# Shaping a minibinder against a rubrerythrin-domain protein

The surface our binder covers is mostly helical, a mixture of hydrophobic, polar and charged side chains. It belongs to a rubrerythrin diiron-binding domain-containing protein from Caldisericota. All structures and outcomes here are model predictions, so experiments might show something different.

Target sequence: MDKRQSILVEAMEIELNGIELYKSASEKTDDSQARKAFMFLSNEELKHYNTLKKIFDSISKGNGFKIELPIFEVPSFDKIFSDDFRANLKGKNFEFSAISTGMLLEKASINFYRKQKENSITEKEKELFETLEKWEEEHLRILERDYNDIKEKFWIDNKFYPF

Starting binder, a 77-residue minibinder: MLTPEQEKKYEELLDELHEYSLKSIIEALEEFKKLGVSPEELRKQYGAMLEAFAAKSQVIDDFFDEVEKENDEAENQ

A model of the two together, with the target as the first chain:
Amino acid sequence: MDKRQSILVEAMEIELNGIELYKSASEKTDDSQARKAFMFLSNEELKHYNTLKKIFDSISKGNGFKIELPIFEVPSFDKIFSDDFRANLKGKNFEFSAISTGMLLEKASINFYRKQKENSITEKEKELFETLEKWEEEHLRILERDYNDIKEKFWIDNKFYPF
Amino acid sequence: MLTPEQEKKYEELLDELHEYSLKSIIEALEEFKKLGVSPEELRKQYGAMLEAFAAKSQVIDDFFDEVEKENDEAENQ
């Protein structure tokens, strides 16, 4: 398998993890605002996955590294969780679990795309991975806003892993 | 309002939950690399992982219940 295709497979695996994490969170939360936000995040990861798959398929067909980025939507929400959630955290352990897990997965995605951007040989590869890095940074920012209201600084500052 | 001792306990509980979640995510990512896991099975695995973390995080609810009890005792002095 082409080295570029191996990297794309790793990227698609990370995106699929994000798709299914956020879809599972959306299906299980009782907070209707969070449900919509998690579905939005899942659909964003699906756009990343489909972009990567199209590039993978293009290489397989002998057409090279062709990028067709989808038009992605700006989130219509500033906060994942309702004001009611933030006022009373007792009994909201599932939602805390979802946001904490999502932040870790986004950090893993950011680190992966940053590494691939730095290792890219062509400007098209660099542009792809920089774009995906920025998209995942936006997702992390969304999650961090609500997490910081709940707050544990330790989750963000001390537990980076390289990917 | 947390006392310094209560703050230290809270931070320790959050550290333990963070380590648990981080280990769970690493394991999930490694399991998916086997490529034998369908999207629906992966979704079930994430659902189970989120529920397990939520159950583990019950220690935070218990901590705040204890803080409330301690504060009530201090106010009754």

Each candidate is built from the current lead, the best design so far, and compared with it. Substitutions always refer to the binder.

## Candidate 1: L50S

Can you determine whether predicted binding rises after L50S?

Result: No, it falls steeply. Leu50, in the binder's second helix, nestles among target Leu21, Ala25, Phe94, Ser97 and Thr101. Serine yields no reliable pose, probably because it is too small and polar for this largely hydrophobic pocket.

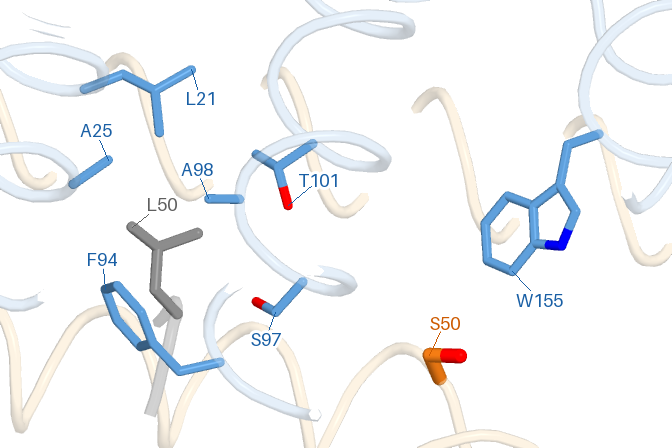
L50S overlaid on the earlier pose near target Leu21 and Phe94, with the old side chain gray, the new one orange and target residues blue. The close-ups each come from a single predicted structure, whose polar contacts are dashed; the text counts only contacts that most of the models share.

## Candidate 2: Y46P

Does Y46P make the binder less effective in the model?

Result: Yes, far less effective. Binder Tyr46 hydrogen-bonds to target Asn17 and rests against Glu20 and Leu21. Proline removes the ring and may distort the second helix; the model finds no convincing placement.

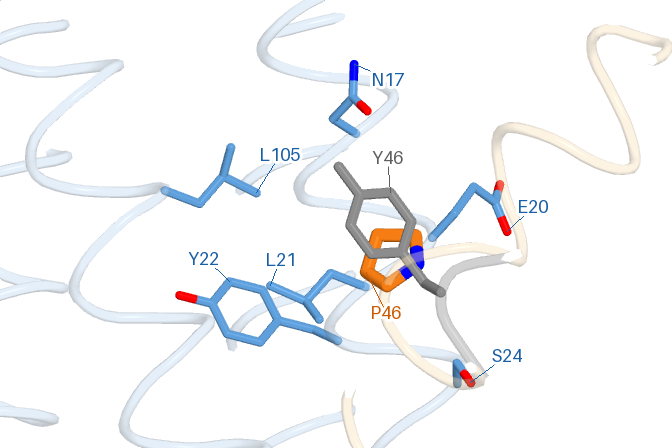
Y46P overlaid on the earlier pose beside target Asn17, Glu20 and Leu21.

## Candidate 3: E51R

Up, down or flat: how does E51R affect predicted binding?

Result: Sharply down. Binder Glu51 forms a salt bridge with target Lys28 and touches Phe94. Arginine would set positive charge against positive charge, which may be why the pose becomes uncertain.

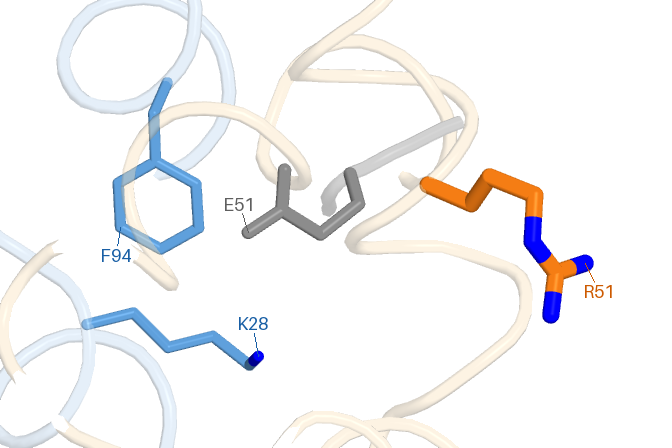
E51R overlaid on the earlier pose beside target Lys28 and Phe94.

## Candidate 4: L50Q

How would you characterise the impact of L50Q on the modelled bound state?

Result: It is greatly destabilised, with no dependable pose. Glutamine is nearer leucine's size than serine is, so the pocket by target Leu21 and Phe94 seems to need hydrophobic character as well as bulk.

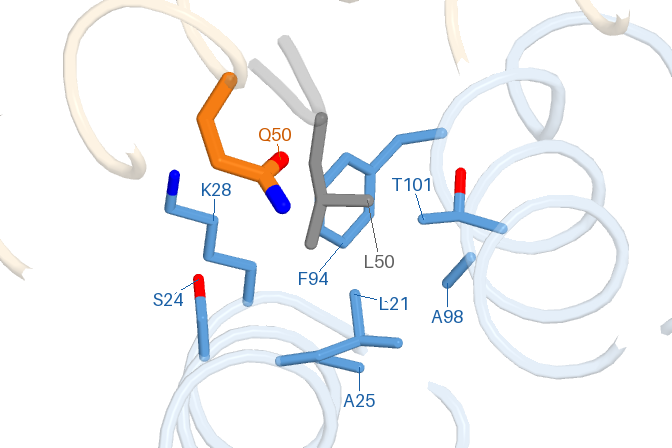
L50Q among target Leu21, Ala25, Phe94 and Thr101.

## Candidate 5: S21P

Does predicted binding rise after S21P?

Result: No, it drops a long way. Binder Ser21 lies against target Trp155, and with proline the binder cannot be placed confidently. Proline lacks the backbone NH a helix relies on, so it plausibly disrupts the first helix.

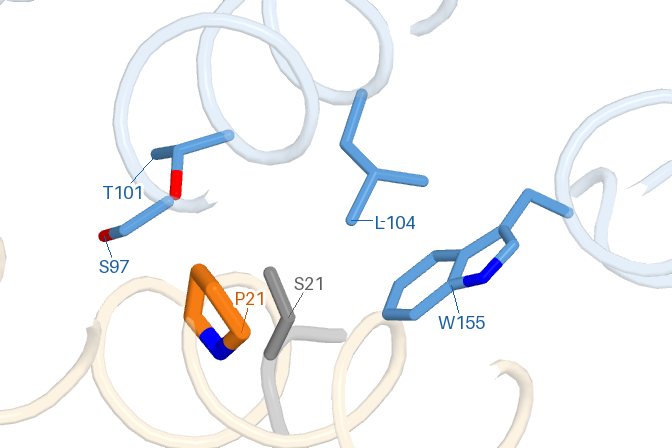
S21P overlaid on the earlier pose near target Leu104 and Trp155.

## Candidate 6: I60L

Is I60L expected to render the binder less effective?

Result: No, more effective, and this becomes the current lead. Ile60, in the binder's second helix, has no consistent target contact. Leu60 reaches target Phe96, as binder Ser57 now does too. Leucine branches farther from the backbone, which apparently helps it meet the ring.

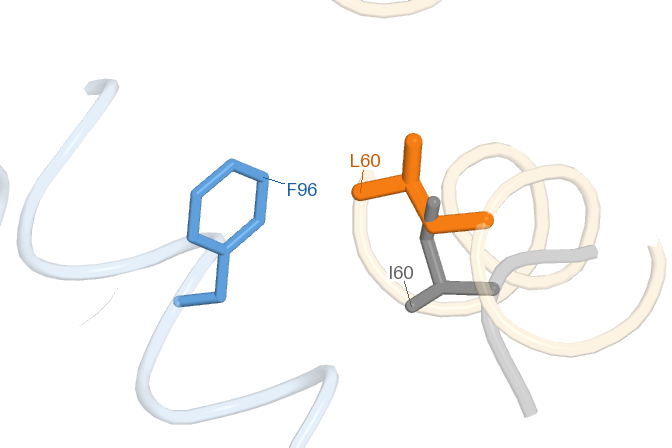
I60L beside target Phe96.

## Candidate 7: F53L

Which way does F53L move predicted binding: up, down or flat?

Result: Far down. Phe53, in the binder's second helix, spans target Phe96, Ser97 and Ser100. Leucine keeps only Ser97, and binder Ser57 also loses Phe96. Hydrophobicity alone seems a poor replacement for a broad ring.

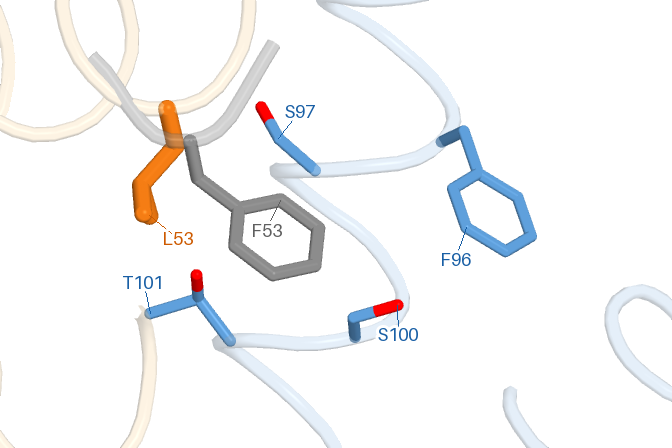
F53L with target Phe96, Ser97 and Ser100.

## Candidate 8: L14Y

What does L14Y do to the modelled bound state?

Result: It destabilises it severely. In the current lead, Leu14 of the first helix leans on target Lys151. Tyrosine gives no trustworthy pose; perhaps its rigid ring fits poorly where a compact aliphatic side chain sits.

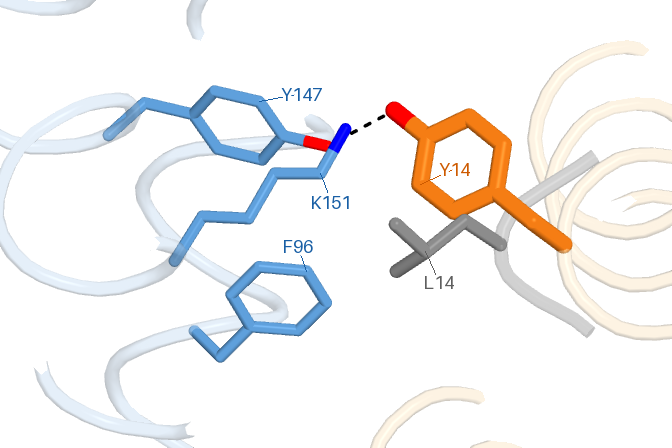
L14Y near target Phe96, Tyr147 and Lys151.

## Candidate 9: R43I

Would you expect computed binding to rise after R43I?

Result: No, it falls heavily, and the pose is unresolved. Arg43, in the binder's second helix, forms salt bridges with target Glu20 and Glu27. Isoleucine offers neither charge nor reach, a loss that presumably outweighs any relief from repulsion by target Lys23.

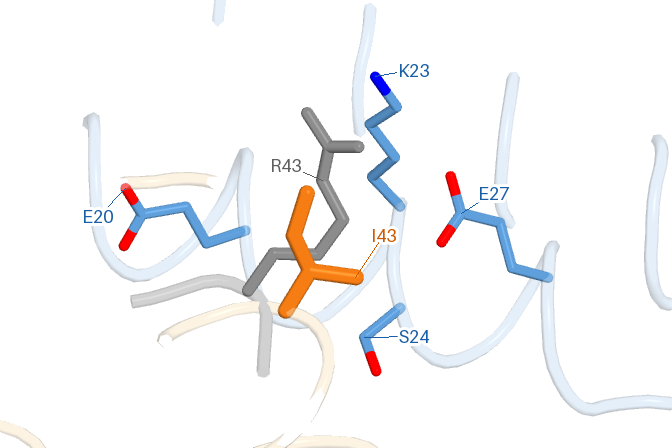
R43I with target Glu20, Lys23, Ser24 and Glu27.

## Candidate 10: F53H

Does F53H leave the binder less effective at its predicted binding?

Result: Yes, much less. Histidine hydrogen-bonds to target Ser97 but gives up Phe96 and Ser100. The binder's first helix also loses contacts with target Leu104, Leu105 and Trp155. A smaller, polar ring apparently cannot stand in for phenylalanine.

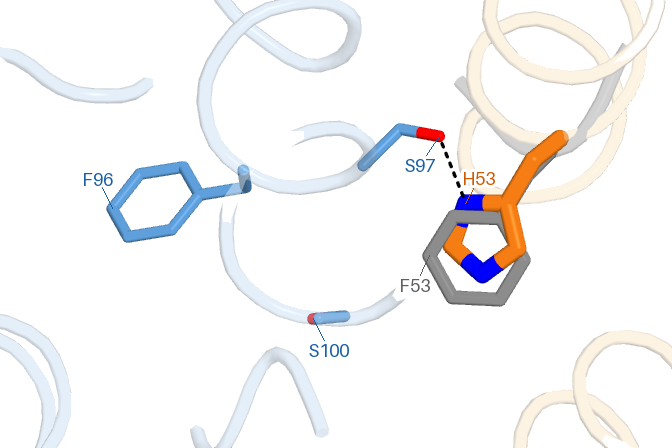
F53H with target Phe96, Ser97 and Ser100.

## Candidate 11: L14H

Up, down or flat: where does predicted binding go with L14H?

Result: Steeply down. The leucine against target Lys151 is again replaced, and again no credible pose emerges. Tyrosine and histidine both bring flat rings with polar groups, so either shape or polarity could be responsible.

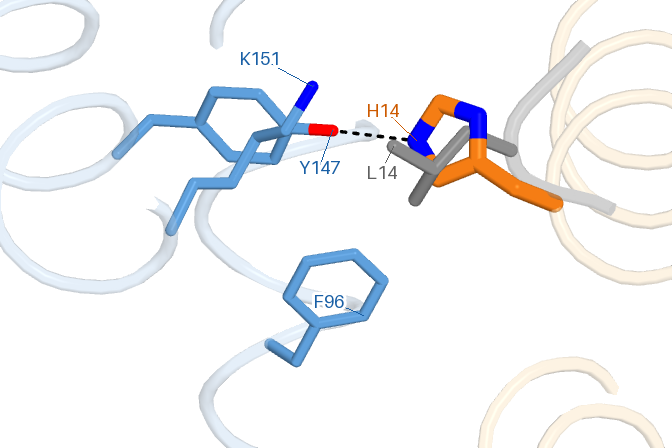
L14H near target Phe96, Tyr147 and Lys151.

## Candidate 12: L42R

How would you describe the modelled bound state after L42R?

Result: It is greatly stabilised, and this becomes the current lead. Leu42, in the binder's second helix, touches target Leu16, Asn17 and Glu20. Arginine still lies along Leu16 and Glu20 while adding a salt bridge to Glu13 and a hydrogen bond to Asn17. Binder Pro39 also gains target Leu16. A long side chain with a positive tip seems well matched to this partly greasy, partly acidic patch.

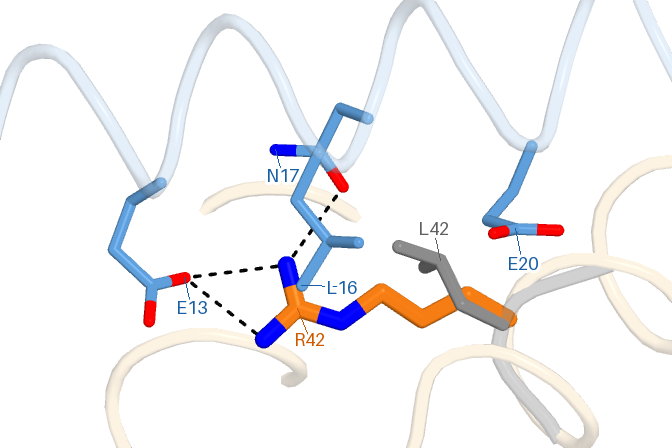
L42R with target Glu13, Leu16, Asn17 and Glu20.

## Candidate 13: F53M

Can you tell whether predicted binding rises after F53M?

Result: No, it falls. Methionine retains only target Ser97, and binder Ser57 and Leu60 both lose Phe96. New contacts from binder Phe64 and Val67 to target Asn158 and Phe160 do not appear to compensate. Every replacement of Phe53 so far forfeits target Phe96 and Ser100.

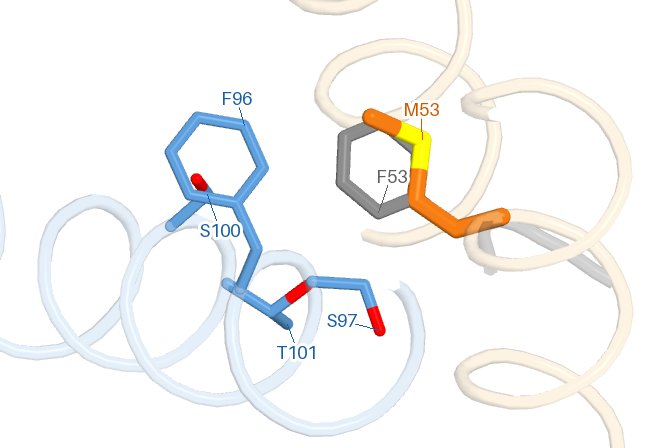
F53M with target Phe96, Ser97 and Ser100.

## Candidate 14: S21A+N71D

Is the binder predicted to be less effective with S21A+N71D?

Result: No, more effective, and both substitutions enter the current lead. Binder Ser21 by now only grazes target Thr101 and Leu104, and alanine just brushes Leu104. Position 71, in the second helix, has no lasting target contact either way, while binder Ile25 loses target Thr101. These contacts do not explain the gain. Alanine may steady the first helix, but neither substitution is tested alone.

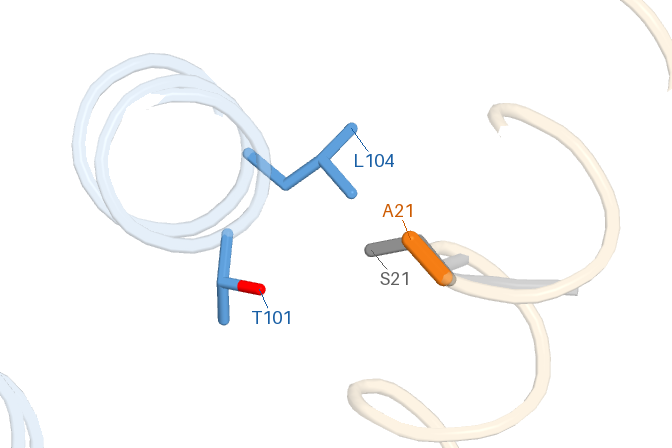
S21A near target Thr101 and Leu104.

## Candidate 15: E7D+E51W

Does E7D+E51W send predicted binding up, down or leave it flat?

Result: Far down, with no reliable pose. Aspartate shortens binder Glu7, which touches target Trp155, and tryptophan removes the charge that pairs with target Lys28. The outcome fits the salt bridge mattering, as E51R suggests, but either substitution could contribute.

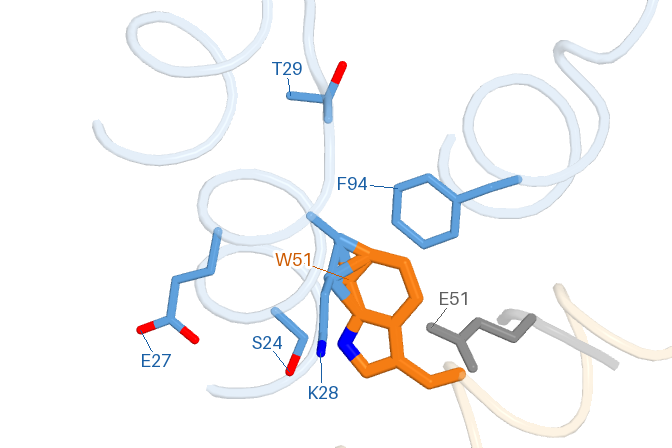
E51W near target Glu27, Lys28 and Phe94.

## Candidate 16: F64K

What impact does F64K have on the modelled bound state?

Result: It destabilises it. Phe64, in the binder's second helix, rests on target Phe154. Lysine keeps that contact, and binder Ile25 regains target Thr101, but a flexible, charged chain is probably a poorer partner for an aromatic ring.

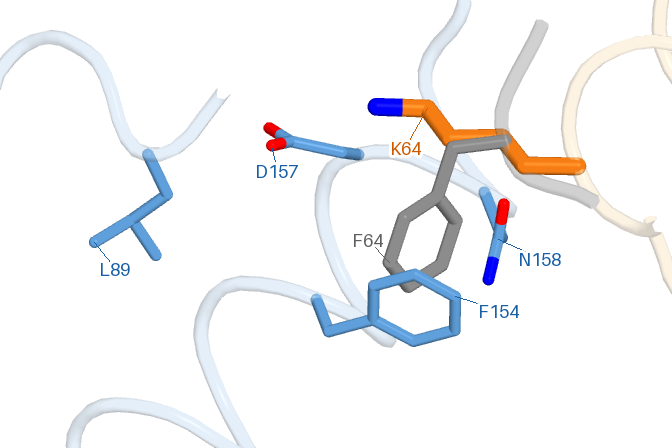
F64K near target Phe154, Asp157 and Asn158.

## Candidate 17: Y10P

Does computed binding rise after Y10P?

Result: No, it falls. Tyr10, in the binder's first helix, hydrogen-bonds to the backbone of target Ile150 and Lys151. Proline cannot do this and meets target Trp155 and Phe160 instead. Other contacts shift: binder Leu14 gains target Phe96 while binder Leu60 loses it, and binder Leu22 loses target Leu104. Lost hydrogen bonds and a disturbed helix are both plausible causes.

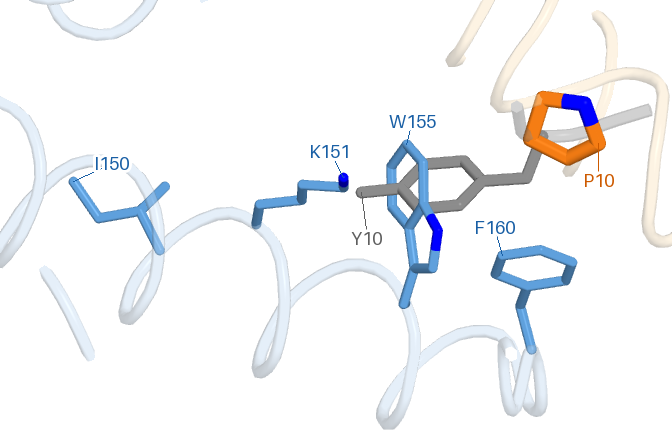
Y10P with target Ile150, Lys151, Trp155 and Phe160.

## Candidate 18: Y46F+D65Y

Does Y46F+D65Y render the binder less effective in the model?

Result: No, about equally effective, so the current lead stays. Binder Phe46 still lies against target Asn17, Glu20 and Leu21, without the hydrogen bond. Binder Tyr65 gives up aspartate's salt bridge to target Lys90, and binder Ile25 loses target Leu104. Both polar links look dispensable, although the two substitutions could be offsetting each other.

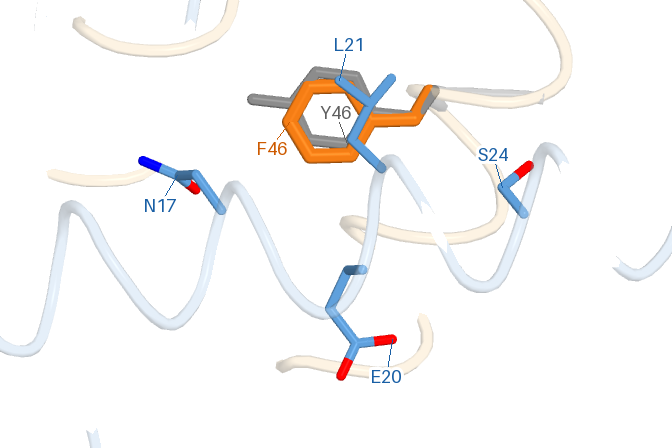
Y46F with target Asn17, Glu20 and Leu21.

## The best design

The best design carries I60L, L42R and S21A+N71D. It is predicted to bind far better than the start, and its interface is modelled with confidence.

Final sequence: MLTPEQEKKYEELLDELHEYALKSIIEALEEFKKLGVSPEERRKQYGAMLEAFAAKSQVLDDFFDEVEKEDDEAENQ

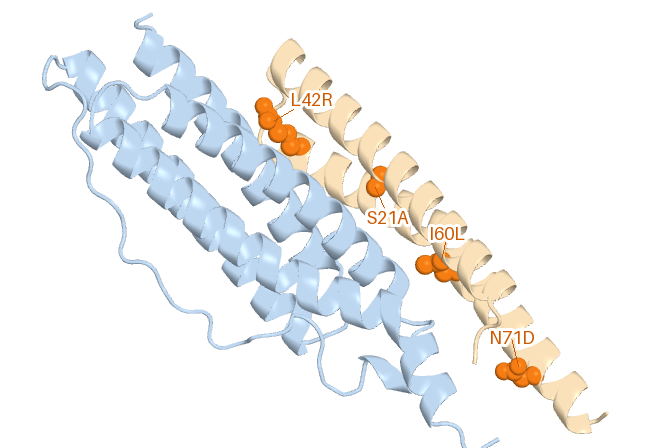
The whole final complex, target pale blue and binder pale orange, with side chains that differ from the start as orange spheres.

## What this target wants

The predictions favor a hydrophobic core on the binder's second helix: leucine at 50 in the pocket by target Leu21 and Phe94, phenylalanine at 53 and leucine at 60 against target Phe96, and phenylalanine at 64 against target Phe154. Binder position 46 appears to want an aromatic ring, with the hydroxyl perhaps optional.

Around that core, they favor complementary charges: binder Arg42 toward target Glu13, binder Arg43 toward target Glu27, and binder Glu51 toward target Lys28. On the first helix, they favor Tyr10 and Leu14 beside target Lys151. Binder Ala21 and Asp71 are supported only as a pair.

The predictions argue against prolines at binder positions 10, 21 and 46, polar side chains at 50, smaller or non-aromatic ones at 53, polar rings at 14, lysine at 64, and removing or reversing the charges at 43 and 51.